# Antibody Fv variants against an Alba-like domain protein

The target is the DNA/RNA-binding protein Alba-like domain-containing protein from Mesangiospermae.

Target sequence: MEGITEGVNKMSVSETQKKNRIQVSNTKKSLFFYVNLSKRYMQQYNEVELSALGMAISTVVTIAEILKNNGFAVEKKIRTLTVDMRDDPGARPIPKAKIEIVLGKTEKFDELMAAEAEQNGDNEEQQN

Starting Fv, numbered sequentially along each chain: VH: QVQLVQSGAEVKKPGASVKVSCKGSGYTFTDYTLHWVRQAPGQRLEWIGEIDPEYDYAYYNQKFKGRVTLTVDISASTAYMELSSLRSEDTAVYYCARLRLPGSSPDDPDVWGQGTLVTVSS VL: DVVMTQSPLSLPVTPGEPASISCRSSQSLFHPLGFNALNWYLQKPGQSPQLLIYGASNRASGVPDRFSGSGSGTDFTLKISRVEAEDVGVYYCMQQVTDPWTFGQGTKVEIK

Predicted complex (target, then binder):
Amino acid sequence: MEGITEGVNKMSVSETQKKNRIQVSNTKKSLFFYVNLSKRYMQQYNEVELSALGMAISTVVTIAEILKNNGFAVEKKIRTLTVDMRDDPGARPIPKAKIEIVLGKTEKFDELMAAEAEQNGDNEEQQN
Amino acid sequence: QVQLVQSGAEVKKPGASVKVSCKGSGYTFTDYTLHWVRQAPGQRLEWIGEIDPEYDYAYYNQKFKGRVTLTVDISASTAYMELSSLRSEDTAVYYCARLRLPGSSPDDPDVWGQGTLVTVSS
Amino acid sequence: DVVMTQSPLSLPVTPGEPASISCRSSQSLFHPLGFNALNWYLQKPGQSPQLLIYGASNRASGVPDRFSGSGSGTDFTLKISRVEAEDVGVYYCMQQVTDPWTFGQGTKVEIK
């Protein structure tokens, strides 16, 4: 299945761009930012695609393992490749390693998300 | 050179709201998460939350969830923190920061705004 | 939340003398990416915090080499080999291993 649900078509104006894709950086955003964004995308789209280049590959793997170990995700697909990247306009392309990981919701996903939402509401009072 | 410039001091009554701005320059605003941190007089720094302009996503310390809203205006390269239902214990200096992340490049900067004093008094 | 505990809370020093500040965390600061996510900040009077040490032991750009950090797991130390007048302020440790990121109480360093 090329995989876009009817709900995604209502939310997206471009079928050539994947709305459930996250391009991970090890220097720009926190690890937990990516974990939480991945949960949001799995909730909205049933799957999330994580991608990373070079040094960010270990971060993508760590995100995927956190989500799998905490019961939110199952691994659907892993793809590795080399891409030519141009750092500056006019610069020669430099080959870089790339990883793509597709994660899907577990059967427990909705239960776990509901438990987190309830805990967040209650935890404000407990942290006083 | 990365700079974060915040709006001026605010005096508010209990129950009101305050909105602090943070304008970023010297970098691509959408490439980085901005963080908000506060410091009450004589107390430790507290992390409030983060906002990412690229993904339109904010994440909050649970202590402040429900009272704080983080937003961005990408065209103005400006982030905002709004804190509602103010109490006297919300009196603090509020900072925006582009914090250096764990495992980032040695050259990545850790840059703080100058701080915005918010005073909540009756 | 991870509790960060600094000692001492007040540290009067004579210029030219060494200083040492301890930071202890309620749980390991070993980050999932494979390092100790402990930072040290200095907040000089009237200024924003400035990063001194990241990853427990790495000096931030432009920080003098009289500052050094050490430790792992739950027990960390910041040392100043020879305190200068410009080093006065409040020193904070901060963990970046898990949400919410938390700071120590601060150690006020003053010239006596």
């Amino acid at each position: 299945m090329e995989g876009i649900t009817e709900g995604v078509n209502k939310m997206s104006v471009s079928e050539t761009q994947k709305k459930n894709r996250i391009q991970v950086s090890n220097t720009k955003k926190s690890l937990f930012f990516y974990v939480n964004l991945s949960k949001r995308y799995m909730q909205q789209y049933n799957e999330v695609e994580l991608s990373a280049l070079g040094m960010a590959i270990s971060t993508v793997v760590t995100i995927a393992e956190i989500l799998k170990n905490n019961g939110f995700a199952v691994e659907k697909k892993i793809r590795t490749l080399t891409v030519d990247m141009r750092d500056d306009p006019g610069a020669r392309p430099i080959p870089k390693a790339k990883i793509e990981i597709v994660l899907g919701k577990t059967e427990k996903f909705d239960e776990l998300m509901a438990a987190e939402a309830e805990q967040n509401g209650d935890n404000e009072e407990q942290q006083n | 050179q990365v700079q974060l410039v915040q709006s001026g001091a605010e005096v508010k009554k209990p129950g009101a709201s305050v909105k602090v701005s943070c304008k970023g320059s010297g970098y691509t605003f959408t490439d980085y998460t901005l963080h908000w941190v506060r410091q009450a007089p004589g107390q430790r720094l507290e992390w409030i939350g983060e906002i990412d302009p690229e993904y339109d996503y904010a994440y909050y310390n649970q202590k402040f969830k429900g009272r704080v809203t983080l937003t961005v205006d990408i065209s103005a390269s400006t982030a905002y923190m709004e804190l509602s239902s103010l109490r006297s214990e919300d009196t603090a200096v509020y900072y925006c920061a582009r914090l250096r992340l764990p495992g980032s490049s040695p050259d990545d900067p850790d840059v703080w705004g100058q701080g915005t004093l918010v005073t909540v008094s009756s | 939340d991870v509790v960060m505990t600094q000692s001492p809370l007040s540290l009067p020093v004579t210029p030219g003398e060494p200083a040492s500040i301890s930071c202890r965390s309620s749980q390991s600061l070993f980050h999932p990416l494979g390092f100790n996510a402990l930072n040290w900040y200095l907040q000089k009077p009237g200024q924003s915090p400035q990063l001194l040490i990241y990853g427990a032991s790495n000096r931030a750009s432009g920080v003098p080499d009289r500052f050094s950090g050490s430790g792992s797991g739950t027990d960390f130390t910041l040392k100043i080999s020879r305190v200068e007048a410009e080093d006065v302020g409040v020193y904070y440790c901060m963990q970046q291993v898990t949400d919410p990121w938390t700071f120590g109480q601060g150690t006020k360093v003053e010239i006596k």

All structures and binding outcomes here come from a prediction model, and none has been measured.

## The target's lysine pair and nearby helices

If heavy T33W goes ahead, the current lead, which is the starting Fv, is predicted to remain by far the better binder. Heavy Thr33, in CDR-H1, only grazes target Lys28 and Lys29. The mutant has no reliable modelled pose, so its contacts are unknown, but tryptophan may be too bulky for this spot.

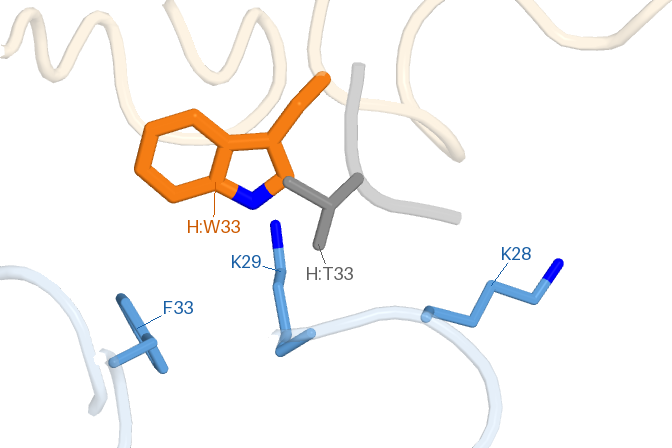
Heavy T33W with the old side chain in gray, the new one in orange, and target Lys28, Lys29 and Phe33 in blue. Dashes in these pictures mark polar contacts in a single prediction; some don't hold up in repeat predictions, and the text doesn't count them.

Built from the current lead, the heavy D52I mutant is predicted to be a much weaker binder. Heavy Asp52, in CDR-H2, rests against target Lys29 and Phe33 and forms a salt bridge with the lysine. Isoleucine cannot pair with that charge, which is a likely cause, although the mutant cannot be placed with confidence.

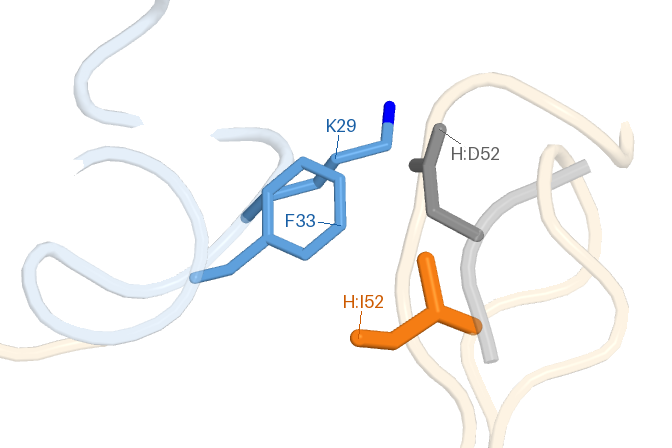
Heavy D52I beside target Lys29 and Phe33.

With light V97I, predicted binding gets far worse. Light Val97, in CDR-L3, makes only marginal contact with target Phe32, and no dependable pose emerges for the mutant. The contacts do not explain why one extra methylene costs so much.

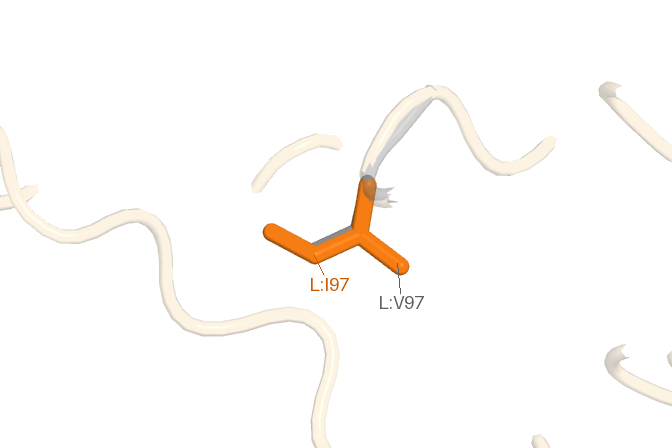
Light V97I laid onto the earlier design's pose, with no target residue close enough to draw.

The modelled complex bearing heavy Y59F is about as tight as that of the current lead. Both rings lie against target Asn36 from this CDR-H2 position, suggesting that the hydroxyl adds little. The current lead keeps its tyrosine.

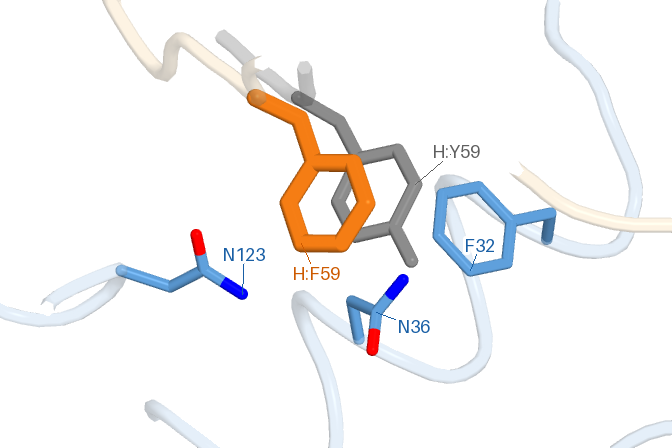
Heavy Y59F with target Phe32, Asn36 and Asn123.

The binding prediction for heavy T33D is a large loss. Where threonine brushes target Lys28 and Lys29, aspartate offers a complementary charge, yet the mutant has no convincing pose. Since tryptophan also fares badly, the position may need a small, neutral side chain. Another acid could also be repelled by heavy Asp52 and Glu54, which already pair with target Lys29.

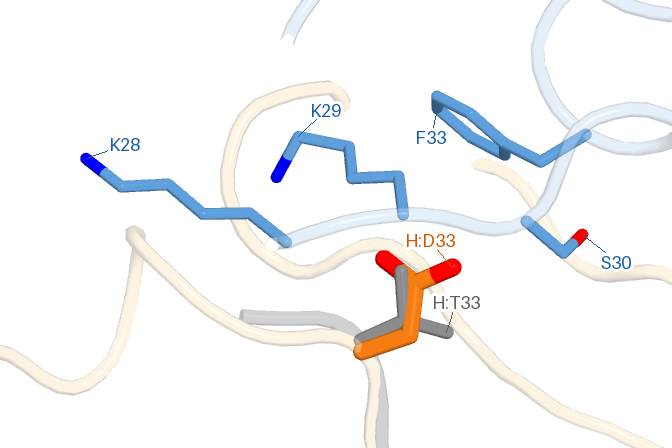
Heavy T33D laid onto the earlier design's pose, near target Lys28, Lys29, Ser30 and Phe33.

If light L33P is made, the current lead is expected to stay well ahead as a binder. Light Leu33, in CDR-L1, sits against target Thr62, while the mutant's placement is uncertain. Proline has less reach and restricts the backbone, so it may both remove the contact and distort the loop.

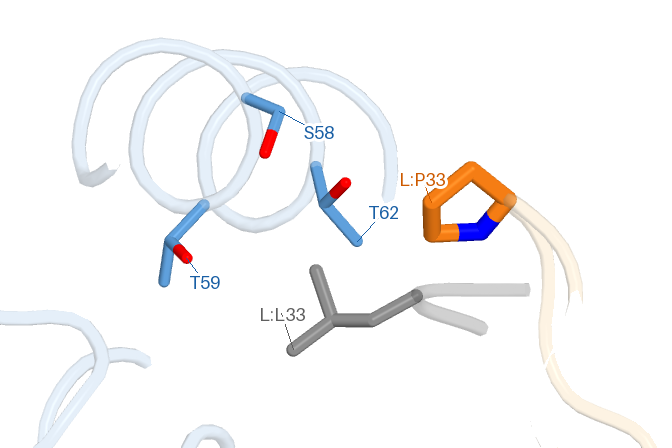
Light L33P laid onto the earlier design's pose, near target Ser58, Thr59 and Thr62.

## The helix from target Phe32 to Arg40

Made from the current lead, the heavy Y57F mutant is predicted to be the stronger binder. In CDR-H2, phenylalanine covers the same target residues as tyrosine: Phe33, Asn36, Leu37 and Arg40. Elsewhere, heavy Asp31 loses a backbone hydrogen bond to target Lys29, and heavy Tyr55 loses contact with that lysine.

No added contact explains the gain, but this partly hydrophobic patch may prefer a ring with no hydroxyl to desolvate. Heavy Y57F is carried forward in the current lead.

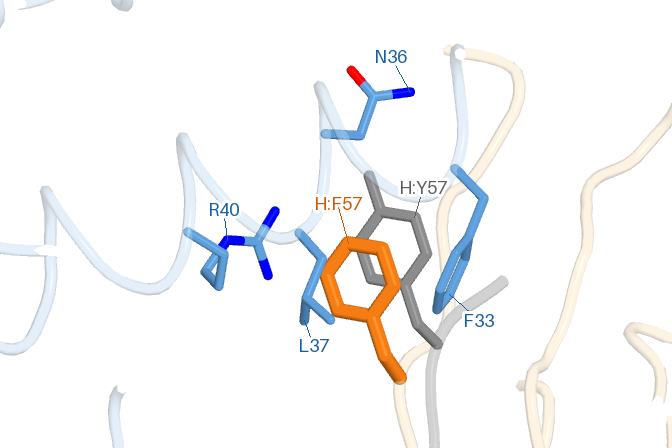
Heavy Y57F against target Phe33, Asn36, Leu37 and Arg40.

When it comes to light T98F, predicted binding gets worse. Light Thr98, in CDR-L3, just reaches target Phe32, whereas phenylalanine makes no lasting target contact. Heavy Thr33 and Tyr55 pick up contacts with target Lys29, apparently without making up the cost. A nearby target aromatic is no guarantee that an added ring will meet it, and the threonine stays.

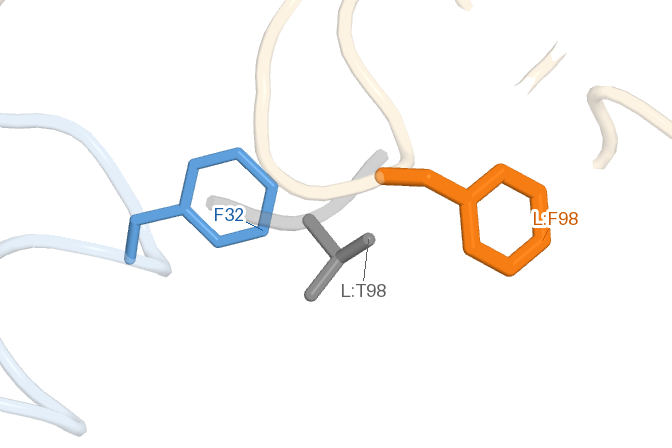
Light T98F near target Phe32.

## The loop around target Lys28

The complex bearing heavy G103N is predicted to be far tighter than that of the current lead. Heavy Gly103, in CDR-H3, has no stable contact with the target, but asparagine hydrogen bonds to the backbone of target Asn26. Loops often expose backbone groups that an amide can pair with. That bond probably contributes, and replacing glycine may also steady CDR-H3. Heavy G103N joins Y57F in the current lead.

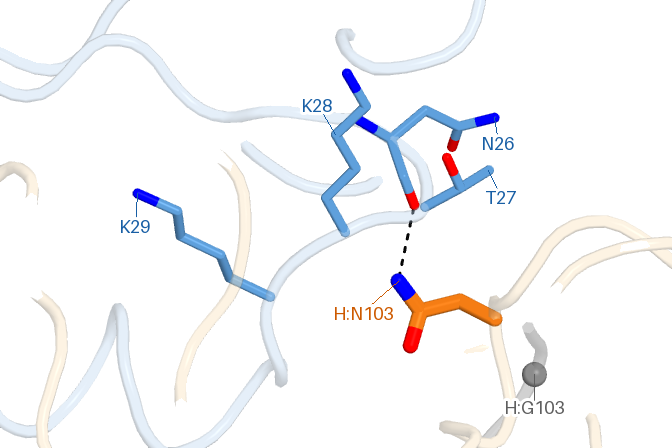
Heavy G103N with target Asn26, Thr27, Lys28 and Lys29.

The binding prediction for heavy Y32L is essentially no change. Heavy Tyr32, in CDR-H1, leans on target Lys28. Leucine holds no persistent target contact, while heavy Tyr55 regains its contact with target Lys29. Either the ring contributes little or the two changes offset each other, and the replacement is not kept.

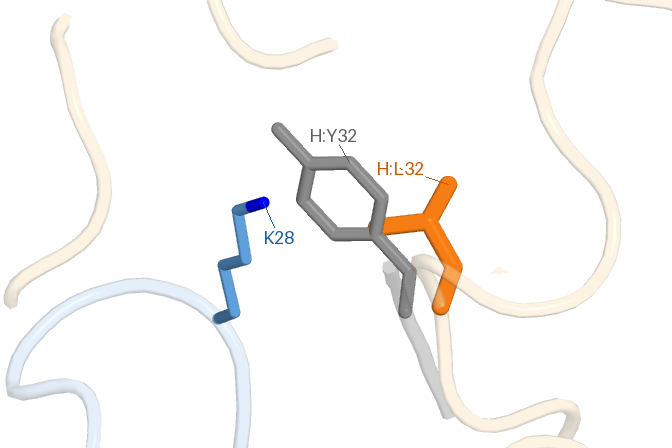
Heavy Y32L beside target Lys28.

## The aromatic residues of CDR-H2

If heavy F57L goes ahead, the current lead is predicted to be much the better binder. Heavy Phe57 spans target Phe33, Asn36, Leu37 and Arg40, of which leucine retains only Arg40. The pose shifts, and heavy Tyr55 gains contact with target Lys29 but loses target Ile22 and its hydrogen bond to the Gln23 backbone. Tyrosine and phenylalanine both cover the whole patch, so a broad, flat ring seems to matter more than hydrophobicity alone.

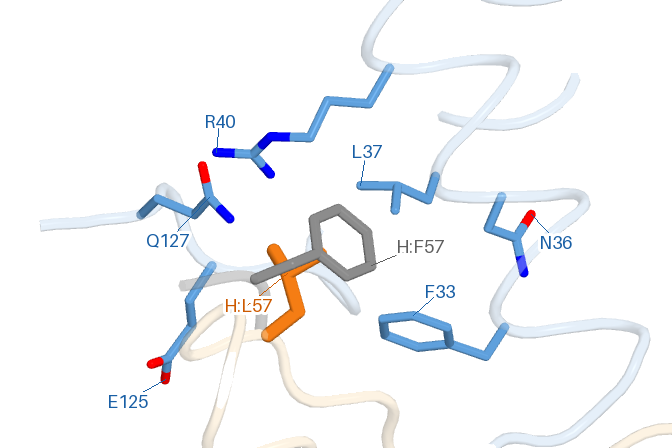
Heavy F57L with target Phe33, Asn36, Leu37, Arg40, Glu125 and Gln127.

Derived from the current lead, the heavy Y55Q mutant is computed to bind far more weakly. Heavy Tyr55 nestles against target Ile22, Phe33 and Leu37 and hydrogen bonds to the backbone of target Gln23. Of these, glutamine keeps only Leu37, and it hydrogen bonds to target Tyr41 instead.

In the altered pose, heavy Thr33, Tyr60 and Gln62 gain contacts with target Lys29, Asn123 and Gln119, respectively, while light Pro32 leaves target Ile66. These scattered gains appear to be a poor substitute for a ring that links the target's strand and helix.

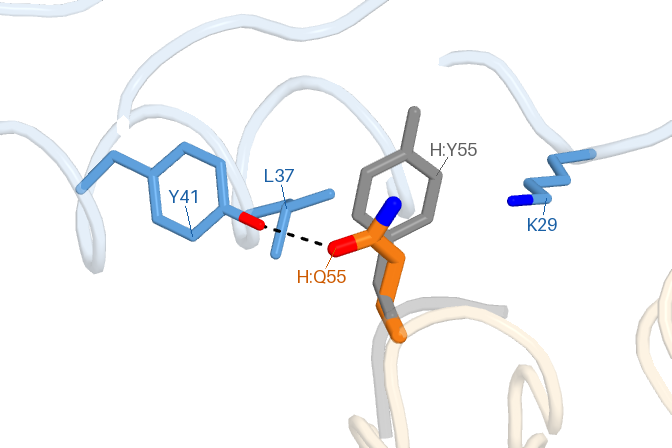
Heavy Y55Q with the old binder laid onto the new pose, near target Lys29, Leu37 and Tyr41.

## The surface around target Ser30 and Leu31

With light P32E, modelled binding gets worse. Light Pro32, in CDR-L1, touches target Leu31 and Ile66, and glutamate keeps only Ile66. The pose changes and light Leu33 also loses target Leu31, although heavy Ser104 gains a hydrogen bond to the backbone of target Thr27. A charged, flexible side chain probably suits this nonpolar surface less well than proline, which stays.

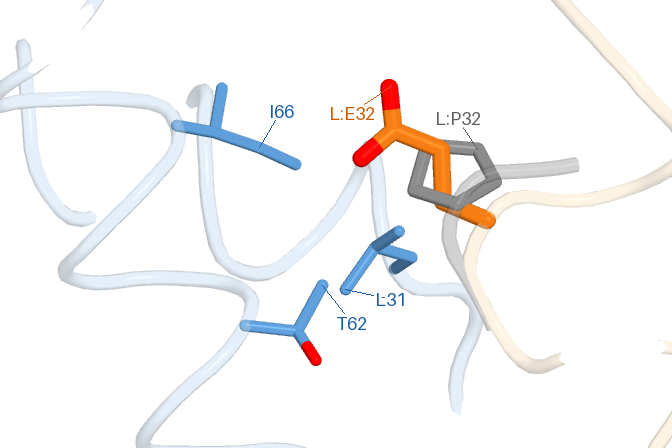
Light P32E near target Leu31, Thr62 and Ile66.

The complex bearing heavy L101K is expected to be far looser than that of the current lead. Heavy Leu101, in CDR-H3, lies along target Lys29 and Ser30, and the mutant yields no trustworthy pose. A plausible reason is that it trades nonpolar packing for a positive charge next to target Lys28 and Lys29.

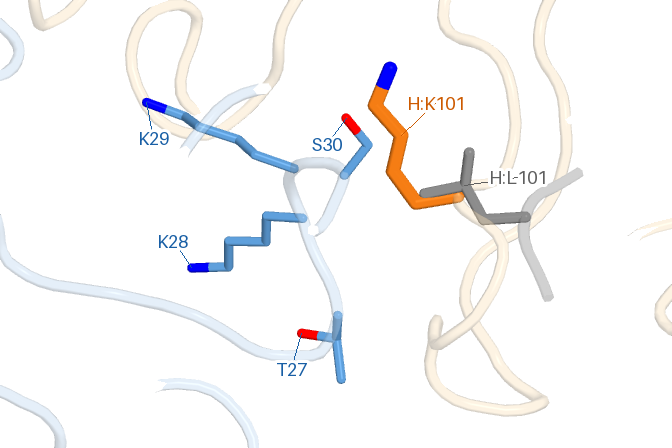
Heavy L101K with target Thr27, Lys28, Lys29 and Ser30.

The binding prediction for light D99Y is a gain. Light Asp99, in CDR-L3, contacts target Phe32 and hydrogen bonds to target Asn36. Tyrosine keeps the Phe32 contact and exchanges that bond for hydrogen bonds to target Ser30 and the Phe33 backbone.

The pose adjusts, bringing heavy Thr33 against target Lys29 and Phe33, and heavy Glu50 against target Phe33. The benefit may come from tyrosine's longer reach, the added heavy-chain packing, or both. Light D99Y is carried forward.

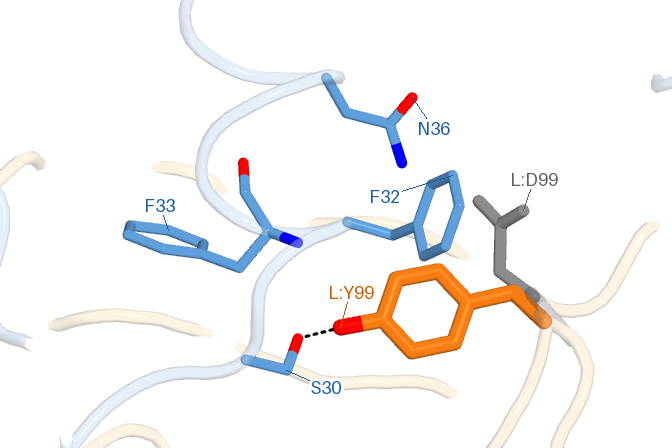
Light D99Y with target Ser30, Phe32, Phe33 and Asn36.

## The whole interface

The best design overall combines heavy Y57F, heavy G103N and light D99Y. It is predicted to bind far better than the starting Fv, and its interface is modelled with confidence.

Final Fv: VH: QVQLVQSGAEVKKPGASVKVSCKGSGYTFTDYTLHWVRQAPGQRLEWIGEIDPEYDFAYYNQKFKGRVTLTVDISASTAYMELSSLRSEDTAVYYCARLRLPNSSPDDPDVWGQGTLVTVSS VL: DVVMTQSPLSLPVTPGEPASISCRSSQSLFHPLGFNALNWYLQKPGQSPQLLIYGASNRASGVPDRFSGSGSGTDFTLKISRVEAEDVGVYYCMQQVTYPWTFGQGTKVEIK

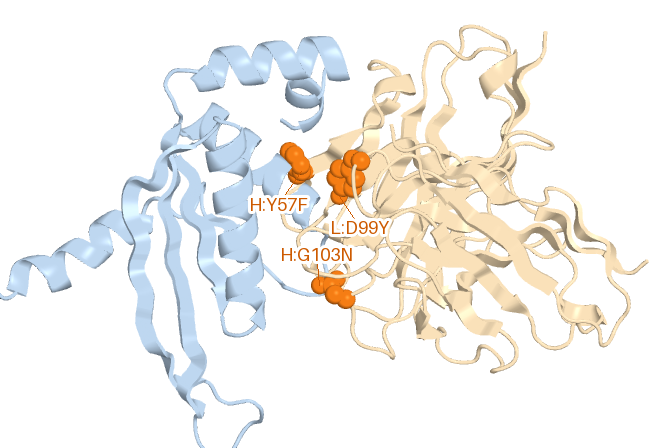
The final complex, with the target in pale blue, the binder in pale orange and the side chains that differ from the start as orange spheres.

The predictions favor aromatic side chains against the target helix bearing Phe32, Phe33 and Leu37. Tyrosine suits heavy 55 and light 99, where it both packs and hydrogen bonds to the target backbone. Phenylalanine is preferred at heavy 57, where the contact is packing alone, and either ring serves at heavy 59.

Along the target loop from Asn26 to Ser30, they favor aspartate at heavy 52 to pair with target Lys29, small neutral threonine at heavy 33, leucine at heavy 101 and a backbone-binding asparagine at heavy 103. Heavy Asp31 and Glu54 also form modelled salt bridges with the target lysines, though no mutant tests them. Heavy 32 tolerates leucine. Near target Leu31 and Thr62, the preference is for nonpolar light Pro32 and Leu33.

The predictions argue against removing the rings at heavy 55 and 57 or the acid at heavy 52. They also disfavor aspartate at heavy 33, lysine at heavy 101, glutamate at light 32 and proline at light 33. Extra bulk is best avoided at heavy 33, light 97 and light 98, where faint contact with the target does not mean that a larger side chain will be tolerated.